# Substitutions in a nanobody against a MarR family regulator

The surface covered by the nanobody consisted of several strands, their adjoining loops and the edge of a helix, with exposed hydrophobic side chains lying among charged ones. It belonged to a MarR family transcriptional regulator from Enterobacteriaceae, of which the sequence below may be one domain. All structures and binding effects described here were computed, and none was measured.

Target sequence: MDINKQQLQVLRRIANGEQVFQEKDGFRWSEDAGGQVCTAPVKKLVEMNLVRIAKVKGGTILRCAVTQEGSNYLKNK

Starting nanobody (VHH) sequence: QVQLQESGGGLVQPGGSLRLSCAASGGTIRNYEMSWVRQAPGEGREWVSSITGSGRFTFYADSVKGRFTIARDNVKNTLYLLMDSLKSDDTAVYYCAKLQLEIEGLTFSHWGQGTQVTVSS

Structure prediction before any mutation:
Amino acid sequence: MDINKQQLQVLRRIANGEQVFQEKDGFRWSEDAGGQVCTAPVKKLVEMNLVRIAKVKGGTILRCAVTQEGSNYLKNK
Amino acid sequence: QVQLQESGGGLVQPGGSLRLSCAASGGTIRNYEMSWVRQAPGEGREWVSSITGSGRFTFYADSVKGRFTIARDNVKNTLYLLMDSLKSDDTAVYYCAKLQLEIEGLTFSHWGQGTQVTVSS
């Protein structure tokens, strides 16, 4: 169960606190993180439960967060 | 460690306007998403608005959309909330807060002490 180099780099960036926004059917880095679309690697990381979509309590803001599994994955690499 | 101080609250008539400020010291806010959160007497805290570190994206609760505008000035290290068309339901203590990305979720890490907004009929 391994991810490719691009997926690993995305996981590391998210773990370092770089924000990814969920838009309707896709994902994008925040402007502070470059603003690029990152839909494909983020979808794979979500499928593998290394990343999840989190929301602000009581709000509608959706952001990607590293799961405990994702954090553990990075510690073992 | 960043410290946040809100100001600009006060008493205003319904339909009036008010501008809140949140001055940051002891660190910069320019790379962090910042939020306004309010708390009415006897109620829980209610998220109002957020703005990304660059200021390019803004987000609003449905209850304030079209009436409130969040802005930031990263040179002055300051966050703003422009409130228009104020209603009695907007009466609350308003806090600025830093949004923090954590494992499994999001939280508000650093909070100001709040500024009182009172909309009296």
């Amino acid at each position: 169960m391994d991810i490719n180099k691009q997926q690993l780099q995305v996981l590391r960036r998210i773990a370092n606190g770089e924000q990814v926004f969920q838009e309707k059917d896709g994902f994008r880095w925040s402007e502070d993180a470059g603003g690029q679309v990152c839909t494909a690697p983020v979808k794979k990381l979500v499928e593998m439960n290394l990343v999840r979509i989190a929301k602000v309590k009581g709000g509608t803001i959706l952001r990607c967060a590293v799961t405990q599994e994702g954090s553990n994955y990075l510690k073992n690499k | 460690q960043v410290q946040l101080q809100e100001s600009g609250g006060g008493l205003v008539q319904p339909g009036g306007s008010l501008r809140l400020s949140c001055a940051a010291s002891g660190g910069t806010i320019r790379n962090y998403e910042m939020s306004w959160v309010r708390q009415a007497p006897g109620e829980g805290r209610e998220w109002v608005s957020s703005i990304t570190g660059s200021g390019r994206f803004t987000f609003y609760a449905d209850s304030v959309k079209g009436r409130f505008t969040i802005a930031r000035d990263n040179v002055k290290n300051t966050l703003y909330l422009l409130m228009d068309s104020l209603k009695s339901d907007d009466t609350a203590v308003y806090y600025c807060a830093k949004l923090q990305l954590e494992i499994e979720g999001l939280t508000f890490s650093h909070w100001g002490q709040g500024t009182q907004v009172t909309v009296s009929s």

Numbering runs sequentially along each chain and follows no antibody scheme. In the starting model, the binder's CDR2 lay over target Phe21, Glu31 and Asp32, CDR1 reached target Arg63, and CDR3 ran along target Arg52 to Val56 and Arg63 to Gln68. All substitutions were in the binder. Each design was built from and compared with the reference, meaning the best design up to that point.

Design 1. The substitution p.Ser54Glu changed a CDR2 serine that made a backbone hydrogen bond with target Asp32. The predicted effect was negative. No reliable pose emerged, but a carboxylate would plausibly be repelled by the acidic target pair Glu31 and Asp32.

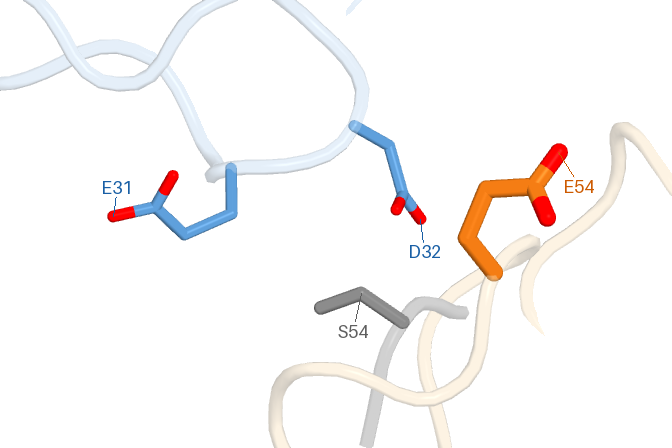
Close-up of p.Ser54Glu, with the old side chain in gray, the new one in orange, and target Glu31 and Asp32 in blue. Only one of the repeated predictions is pictured each time, with dashes for its possible hydrogen bonds; a bond that most other predictions lack is treated as absent in the text.

Design 2. In CDR3, p.Glu102Thr replaced a glutamate that only grazed target Ala65 and Val66. This had a strongly negative predicted effect. The binder could not be placed with confidence, and the glutamate's marginal contacts did not explain so large a loss.

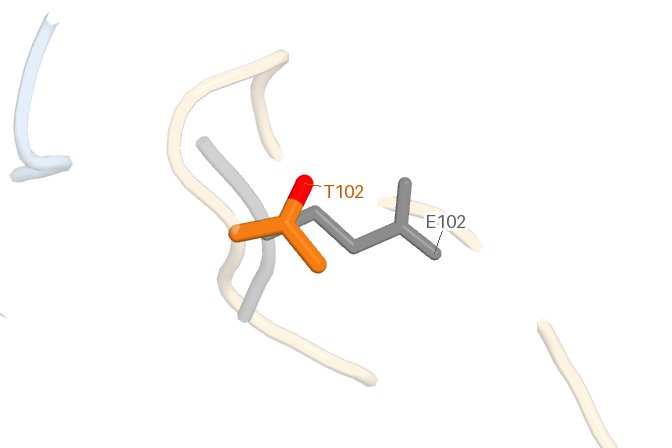
Close-up of p.Glu102Thr, with no target residue near enough to draw.

Design 3. With p.Glu102Leu, the same glutamate at the fringe of target Ala65 and Val66 became hydrophobic. The predicted effect was again strongly negative, and the pose was uncertain. Glutamate may have supported the shape of CDR3 in this particular sequence.

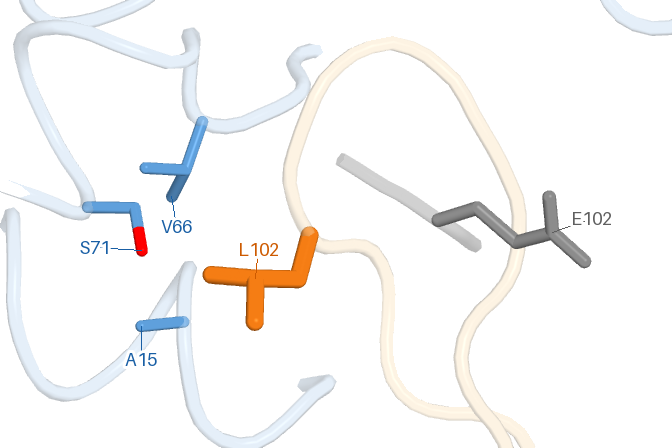
Close-up of p.Glu102Leu with target Ala15, Val66 and Ser71.

Design 4. The substitution p.Thr52Trp put an indole ring in place of a CDR2 threonine that rested against target Phe21. The predicted effect was large and negative. The model gave no dependable contacts, and the likely difficulty was too little room for tryptophan beside the target ring.

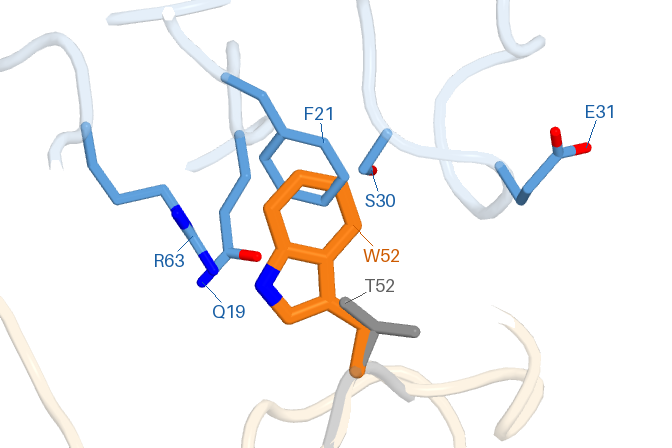
Close-up of p.Thr52Trp overlaid on the reference pose, with target Gln19, Phe21, Ser30, Glu31 and Arg63.

Design 5. In CDR3, p.Leu106Val shortened a leucine that lay against target Ala54, Lys55, Val56 and Arg63. The predicted effect was strongly positive, and this design became the reference. Valine kept these contacts except the one with Arg63. Elsewhere, binder Trp47 gained a backbone-to-backbone hydrogen bond with target Gly58, and binder Phe59 reached target Phe21. The smaller hydrophobic side chain may have let the whole binder settle closer.

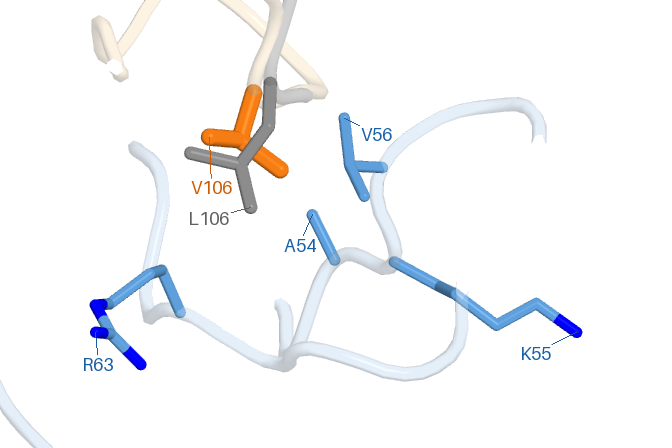
Close-up of p.Leu106Val with target Ala54, Lys55, Val56 and Arg63.

Design 6. This design combined p.Phe57Tyr in CDR2 with p.Leu99Phe in CDR3. The original phenylalanine touched target Phe21, Arg28 and Glu31, and the leucine touched target Ile61. Their joint predicted effect was strongly negative. Tyr57 retained only target Phe21, while Phe99 met target Ile61 and Arg63. Binder Leu101 shifted from target Gly17 and Gln19 to Ala65, and binder Trp47 lost its backbone hydrogen bond. Added bulk may have displaced the binder, though neither substitution could be blamed alone.

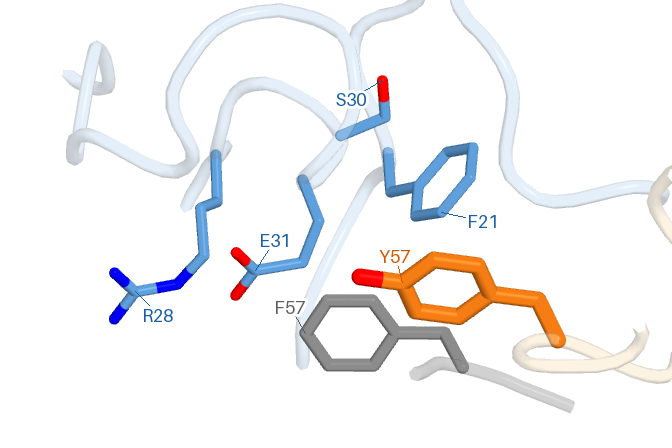
Close-up of p.Phe57Tyr with target Phe21, Arg28, Ser30 and Glu31.

Design 7. The substitutions p.Asn31Phe in CDR1 and p.Ser50Arg in CDR2 enlarged residues that brushed target Asp32 and Ile61, respectively. A strongly negative predicted effect followed, with no trustworthy pose. An arginine near target Arg63 could have been repelled, but its effect was not separated from that of the phenylalanine.

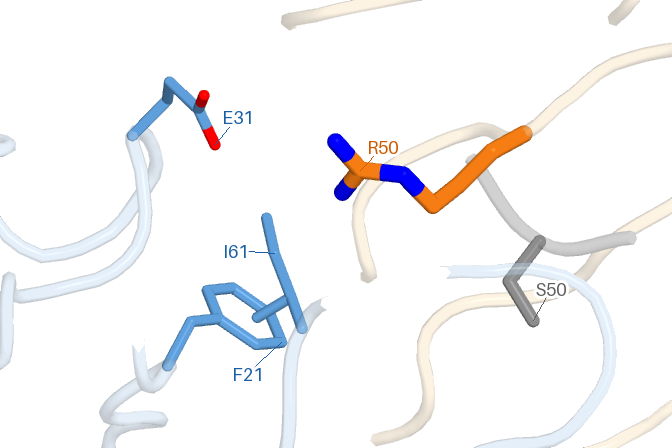
Close-up of p.Ser50Arg with target Phe21, Glu31 and Ile61.

Design 8. Here p.Ser50Asp in CDR2 came with p.Thr107Ile in CDR3, at positions in faint contact with target Ile61 and Val56, respectively. For the pair, the predicted effect was negative. Asp50 formed a salt bridge with target Arg63, and Ile107 stayed peripheral. Binder Phe59 lost target Arg63, while binder Trp47 gained target Thr60 but lost its hydrogen bond with Gly58. The new charge pair apparently did not make up for the other changes.

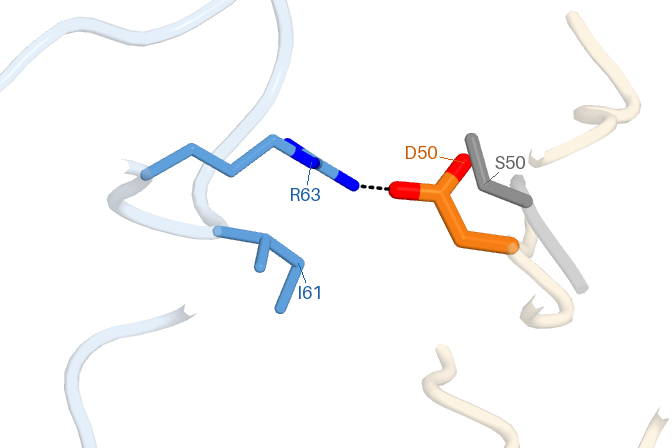
Close-up of p.Ser50Asp with target Ile61 and Arg63.

Design 9. The substitution p.Phe59Tyr added a hydroxyl to the CDR2 ring seated among target Phe21, Ile61 and Arg63. Its predicted effect was strongly negative. The complex was not modelled with confidence, but a close-fitting, largely nonpolar site would offer a hydroxyl little space and could strip it of water.

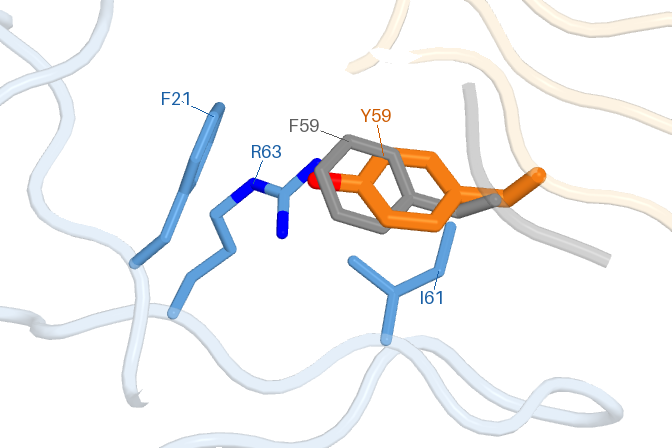
Close-up of p.Phe59Tyr with target Phe21, Ile61 and Arg63.

Design 10. In CDR1, p.Glu33Met replaced a glutamate that touched target Gln19 and formed a salt bridge with target Arg63. The prediction was of a large negative effect, and the binder's position was unresolved. Methionine is similar in length but uncharged, so loss of the salt bridge was the likely cause.

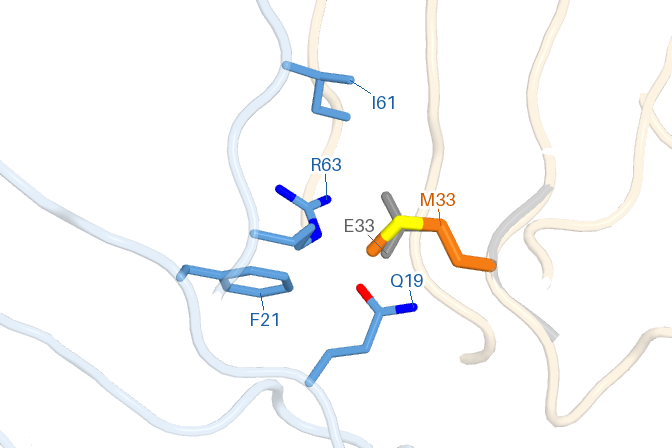
Close-up of p.Glu33Met overlaid on the reference pose, with target Gln19, Phe21, Ile61 and Arg63.

Design 11. With p.Val106Pro, proline replaced the CDR3 valine lying on target Ala54, Lys55 and Val56. The predicted effect was strongly negative, leaving no reliable contacts to inspect. Proline is close to valine in size, so its restricted backbone and missing amide hydrogen were likelier causes than bulk.

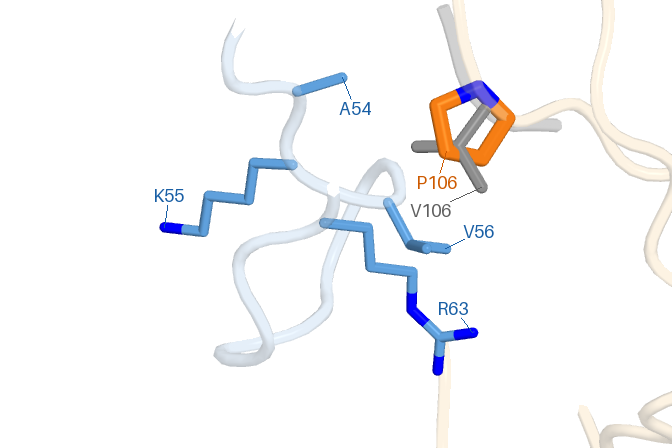
Close-up of p.Val106Pro with target Ala54, Lys55, Val56 and Arg63.

Design 12. The substitutions p.Glu104Asn and p.Gly105Lys changed adjacent CDR3 residues. The glutamate lay against target Arg52 and Thr67, formed a salt bridge with Arg52, and made hydrogen bonds involving backbone atoms with target Arg52, Val66 and Gln68. The glycine skimmed target Ala54 and Ala65. The predicted effect was positive, and both substitutions entered the reference. Asn104 gave up the salt bridge and the Gln68 bond but kept the rest. Lys105 made only light contact with target Arg52, Ala54 and Ala65, and binder Val106 reached target Arg63. Backbone pairing seemed more important here than the salt bridge, although neither substitution was tested alone.

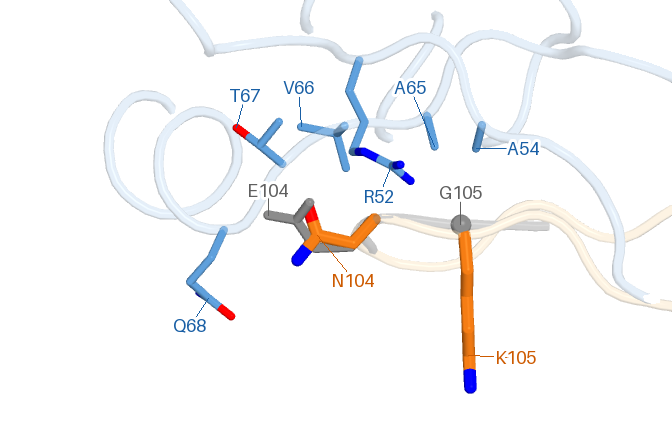
Close-up of p.Glu104Asn and p.Gly105Lys with target Arg52, Ala54, Ala65, Val66, Thr67 and Gln68.

Design 13. In CDR2, p.Phe59Leu exchanged the ring among target Phe21, Ile61 and Arg63 for a smaller aliphatic group. The predicted effect proved strongly negative, and no convincing pose was found. Together with the tyrosine result, this suggested that the site needed a side chain that was both aromatic and nonpolar.

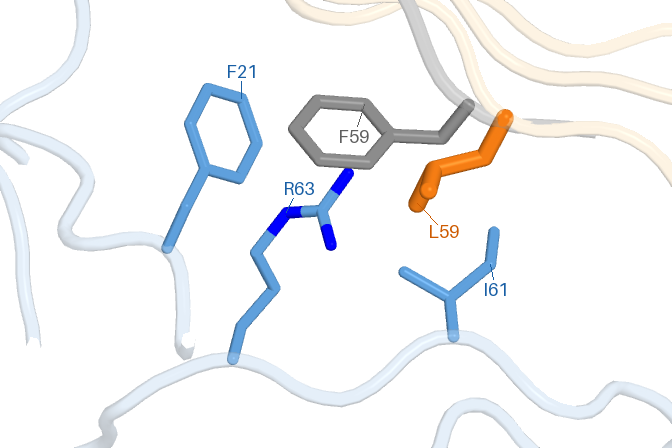
Close-up of p.Phe59Leu with target Phe21, Ile61 and Arg63.

Design 14. The substitution p.Phe57Thr put a small polar residue where a CDR2 ring had touched target Phe21 and Arg28. A positive predicted effect made this the new reference. Thr57 still met target Phe21 and added side-chain and backbone hydrogen bonds with target Glu31. Binder Thr52 gained packing against both residues, while binder Glu33 lost target Gln19. Threonine probably suited this boundary by offering a methyl group to the ring and a hydroxyl to the acid.

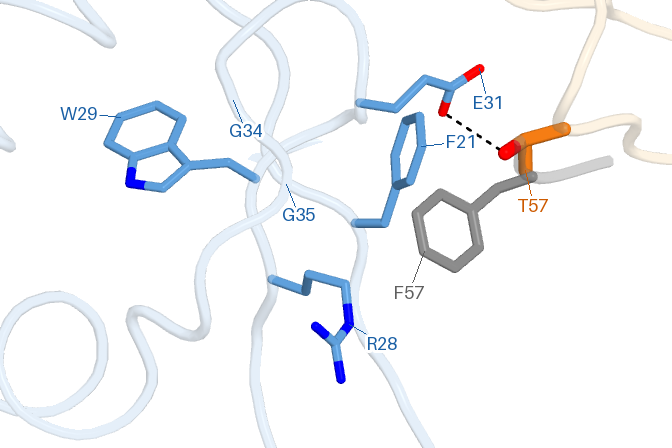
Close-up of p.Phe57Thr with target Phe21, Arg28, Trp29, Glu31, Gly34 and Gly35.

Design 15. With p.Thr52Ile, isoleucine replaced a CDR2 threonine that touched target Phe21 and Glu31 and was hydrogen-bonded to the latter. The predicted effect was strongly negative. Ile52 lay against target Phe21 and Asp32, and binder Ser54 and Arg56 lost their hydrogen bonds with target Glu31. As with tryptophan, a larger side chain lacking the hydroxyl seemed to fit poorly beside this acidic loop.

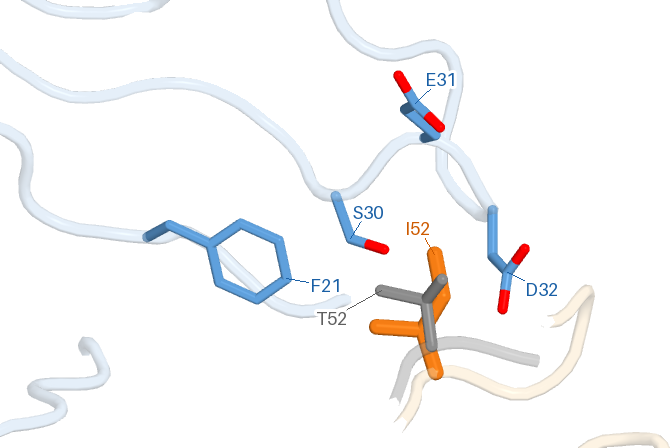
Close-up of p.Thr52Ile with target Phe21, Ser30, Glu31 and Asp32.

Design 16. The substitution p.Phe59Tyr was repeated in the updated reference, where the ring still met target Phe21, Ile61 and Arg63. Once more the predicted effect was strongly negative. Tyr59 kept only target Phe21. Binder Thr52, Thr57 and Leu99 lost their packing against target Glu31, Phe21 and Ile61, respectively, although binder Arg56 gained a salt bridge with Glu31. The hydroxyl appeared to unseat the ring and loosen its surroundings.

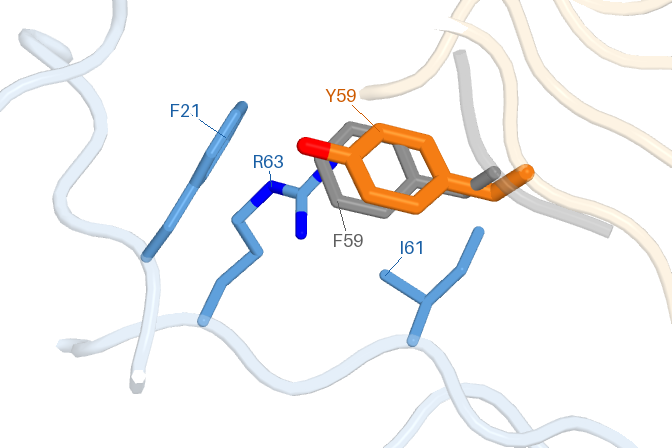
Close-up of p.Phe59Tyr with target Phe21, Ile61 and Arg63.

Design 17. At the start of CDR3, p.Leu99Pro replaced a leucine resting on target Ile61. Its predicted effect was large and negative, and the placement was doubtful. Proline probably gave up the hydrophobic contact and may also have distorted the base of the loop.

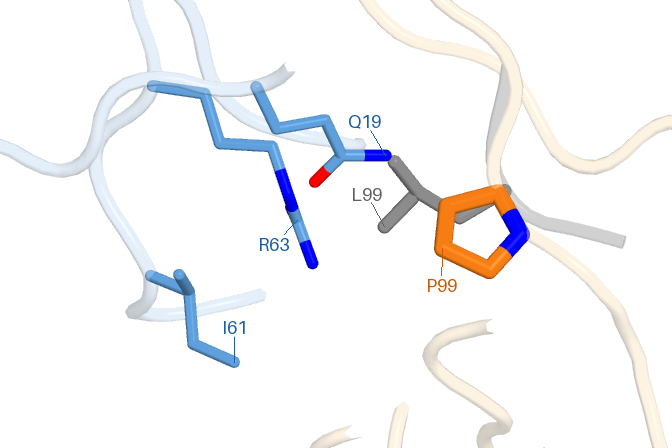
Close-up of p.Leu99Pro with target Gln19, Ile61 and Arg63.

Design 18. The substitution p.Glu102Thr was made in the current reference, whose glutamate still only grazed target Ala65 and Val66. The predicted effect was roughly neutral, and the reference was kept. Threonine made the same faint contacts, while binder Leu99 lost target Ile61. The contrast with design 2 suggested that tolerance at this position depended on the rest of the binder.

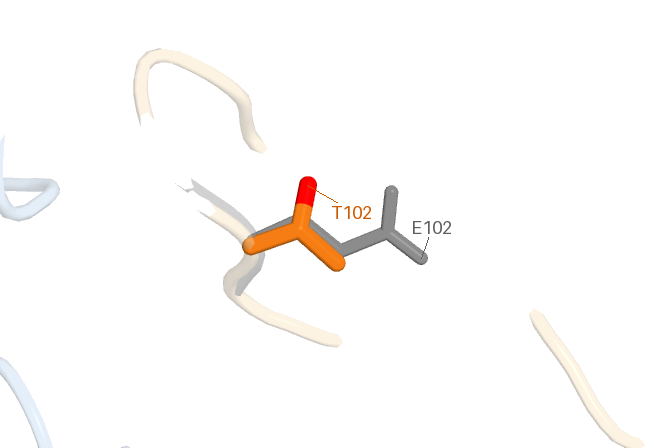
Close-up of p.Glu102Thr, with no target residue within drawing distance.

Design 19. In CDR3, p.Asn104Phe replaced an asparagine that touched target Arg52 and Thr67 and made backbone hydrogen bonds with target Arg52 and Val66. The predicted effect was strongly negative. No pose could be trusted, but a bulky nonpolar ring may have obstructed the backbone pairing that both glutamate and asparagine allowed.

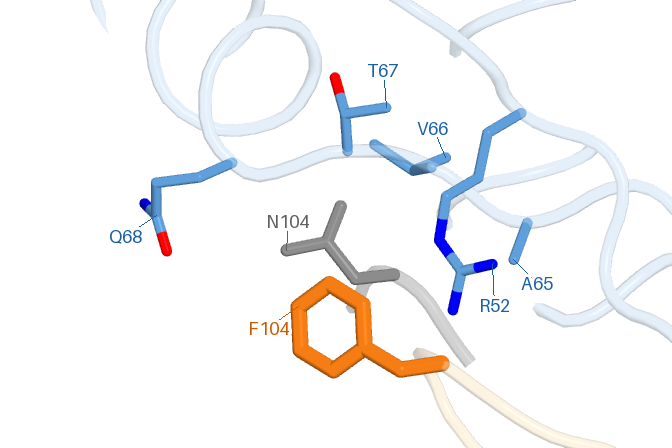
Close-up of p.Asn104Phe with target Arg52, Ala65, Val66, Thr67 and Gln68.

The best design overall was design 14, which carried p.Phe57Thr, p.Glu104Asn, p.Gly105Lys and p.Leu106Val. Relative to the starting nanobody, their combined predicted effect was strongly positive, and the interface was modelled with confidence.

Sequence of the best design: QVQLQESGGGLVQPGGSLRLSCAASGGTIRNYEMSWVRQAPGEGREWVSSITGSGRTTFYADSVKGRFTIARDNVKNTLYLLMDSLKSDDTAVYYCAKLQLEINKVTFSHWGQGTQVTVSS

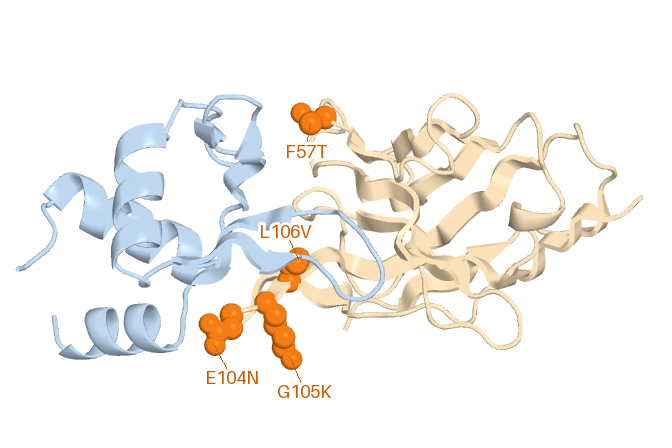
The whole final complex, with the target in pale blue, the binder in pale orange and the side chains that differ from the start as orange spheres.

At the centre of this target's surface, the predictions favored phenylalanine at binder position 59 against target Phe21, Ile61 and Arg63, with binder Glu33 supplying a negative charge for Arg63. Binder Trp47 and Leu99 added hydrophobic cover over target Ile61. Facing target Glu31 and Asp32, small hydroxyl-bearing residues were preferred: binder Thr52, Ser54 and Thr57.

In CDR3, the predictions favored a compact valine at position 106 over target Ala54 to Val56, and a polar residue at 104 whose backbone could pair with target Val66, best seen as asparagine alongside Lys105. Binder Leu101, Ile103 and Phe108 provided further hydrophobic contacts but were never varied. The changes to avoid, as predicted, were larger nonpolar side chains at binder positions 52 and 104, glutamate at 54, tyrosine or leucine at 59, loss of the charge at 33, and proline at 99 or 106.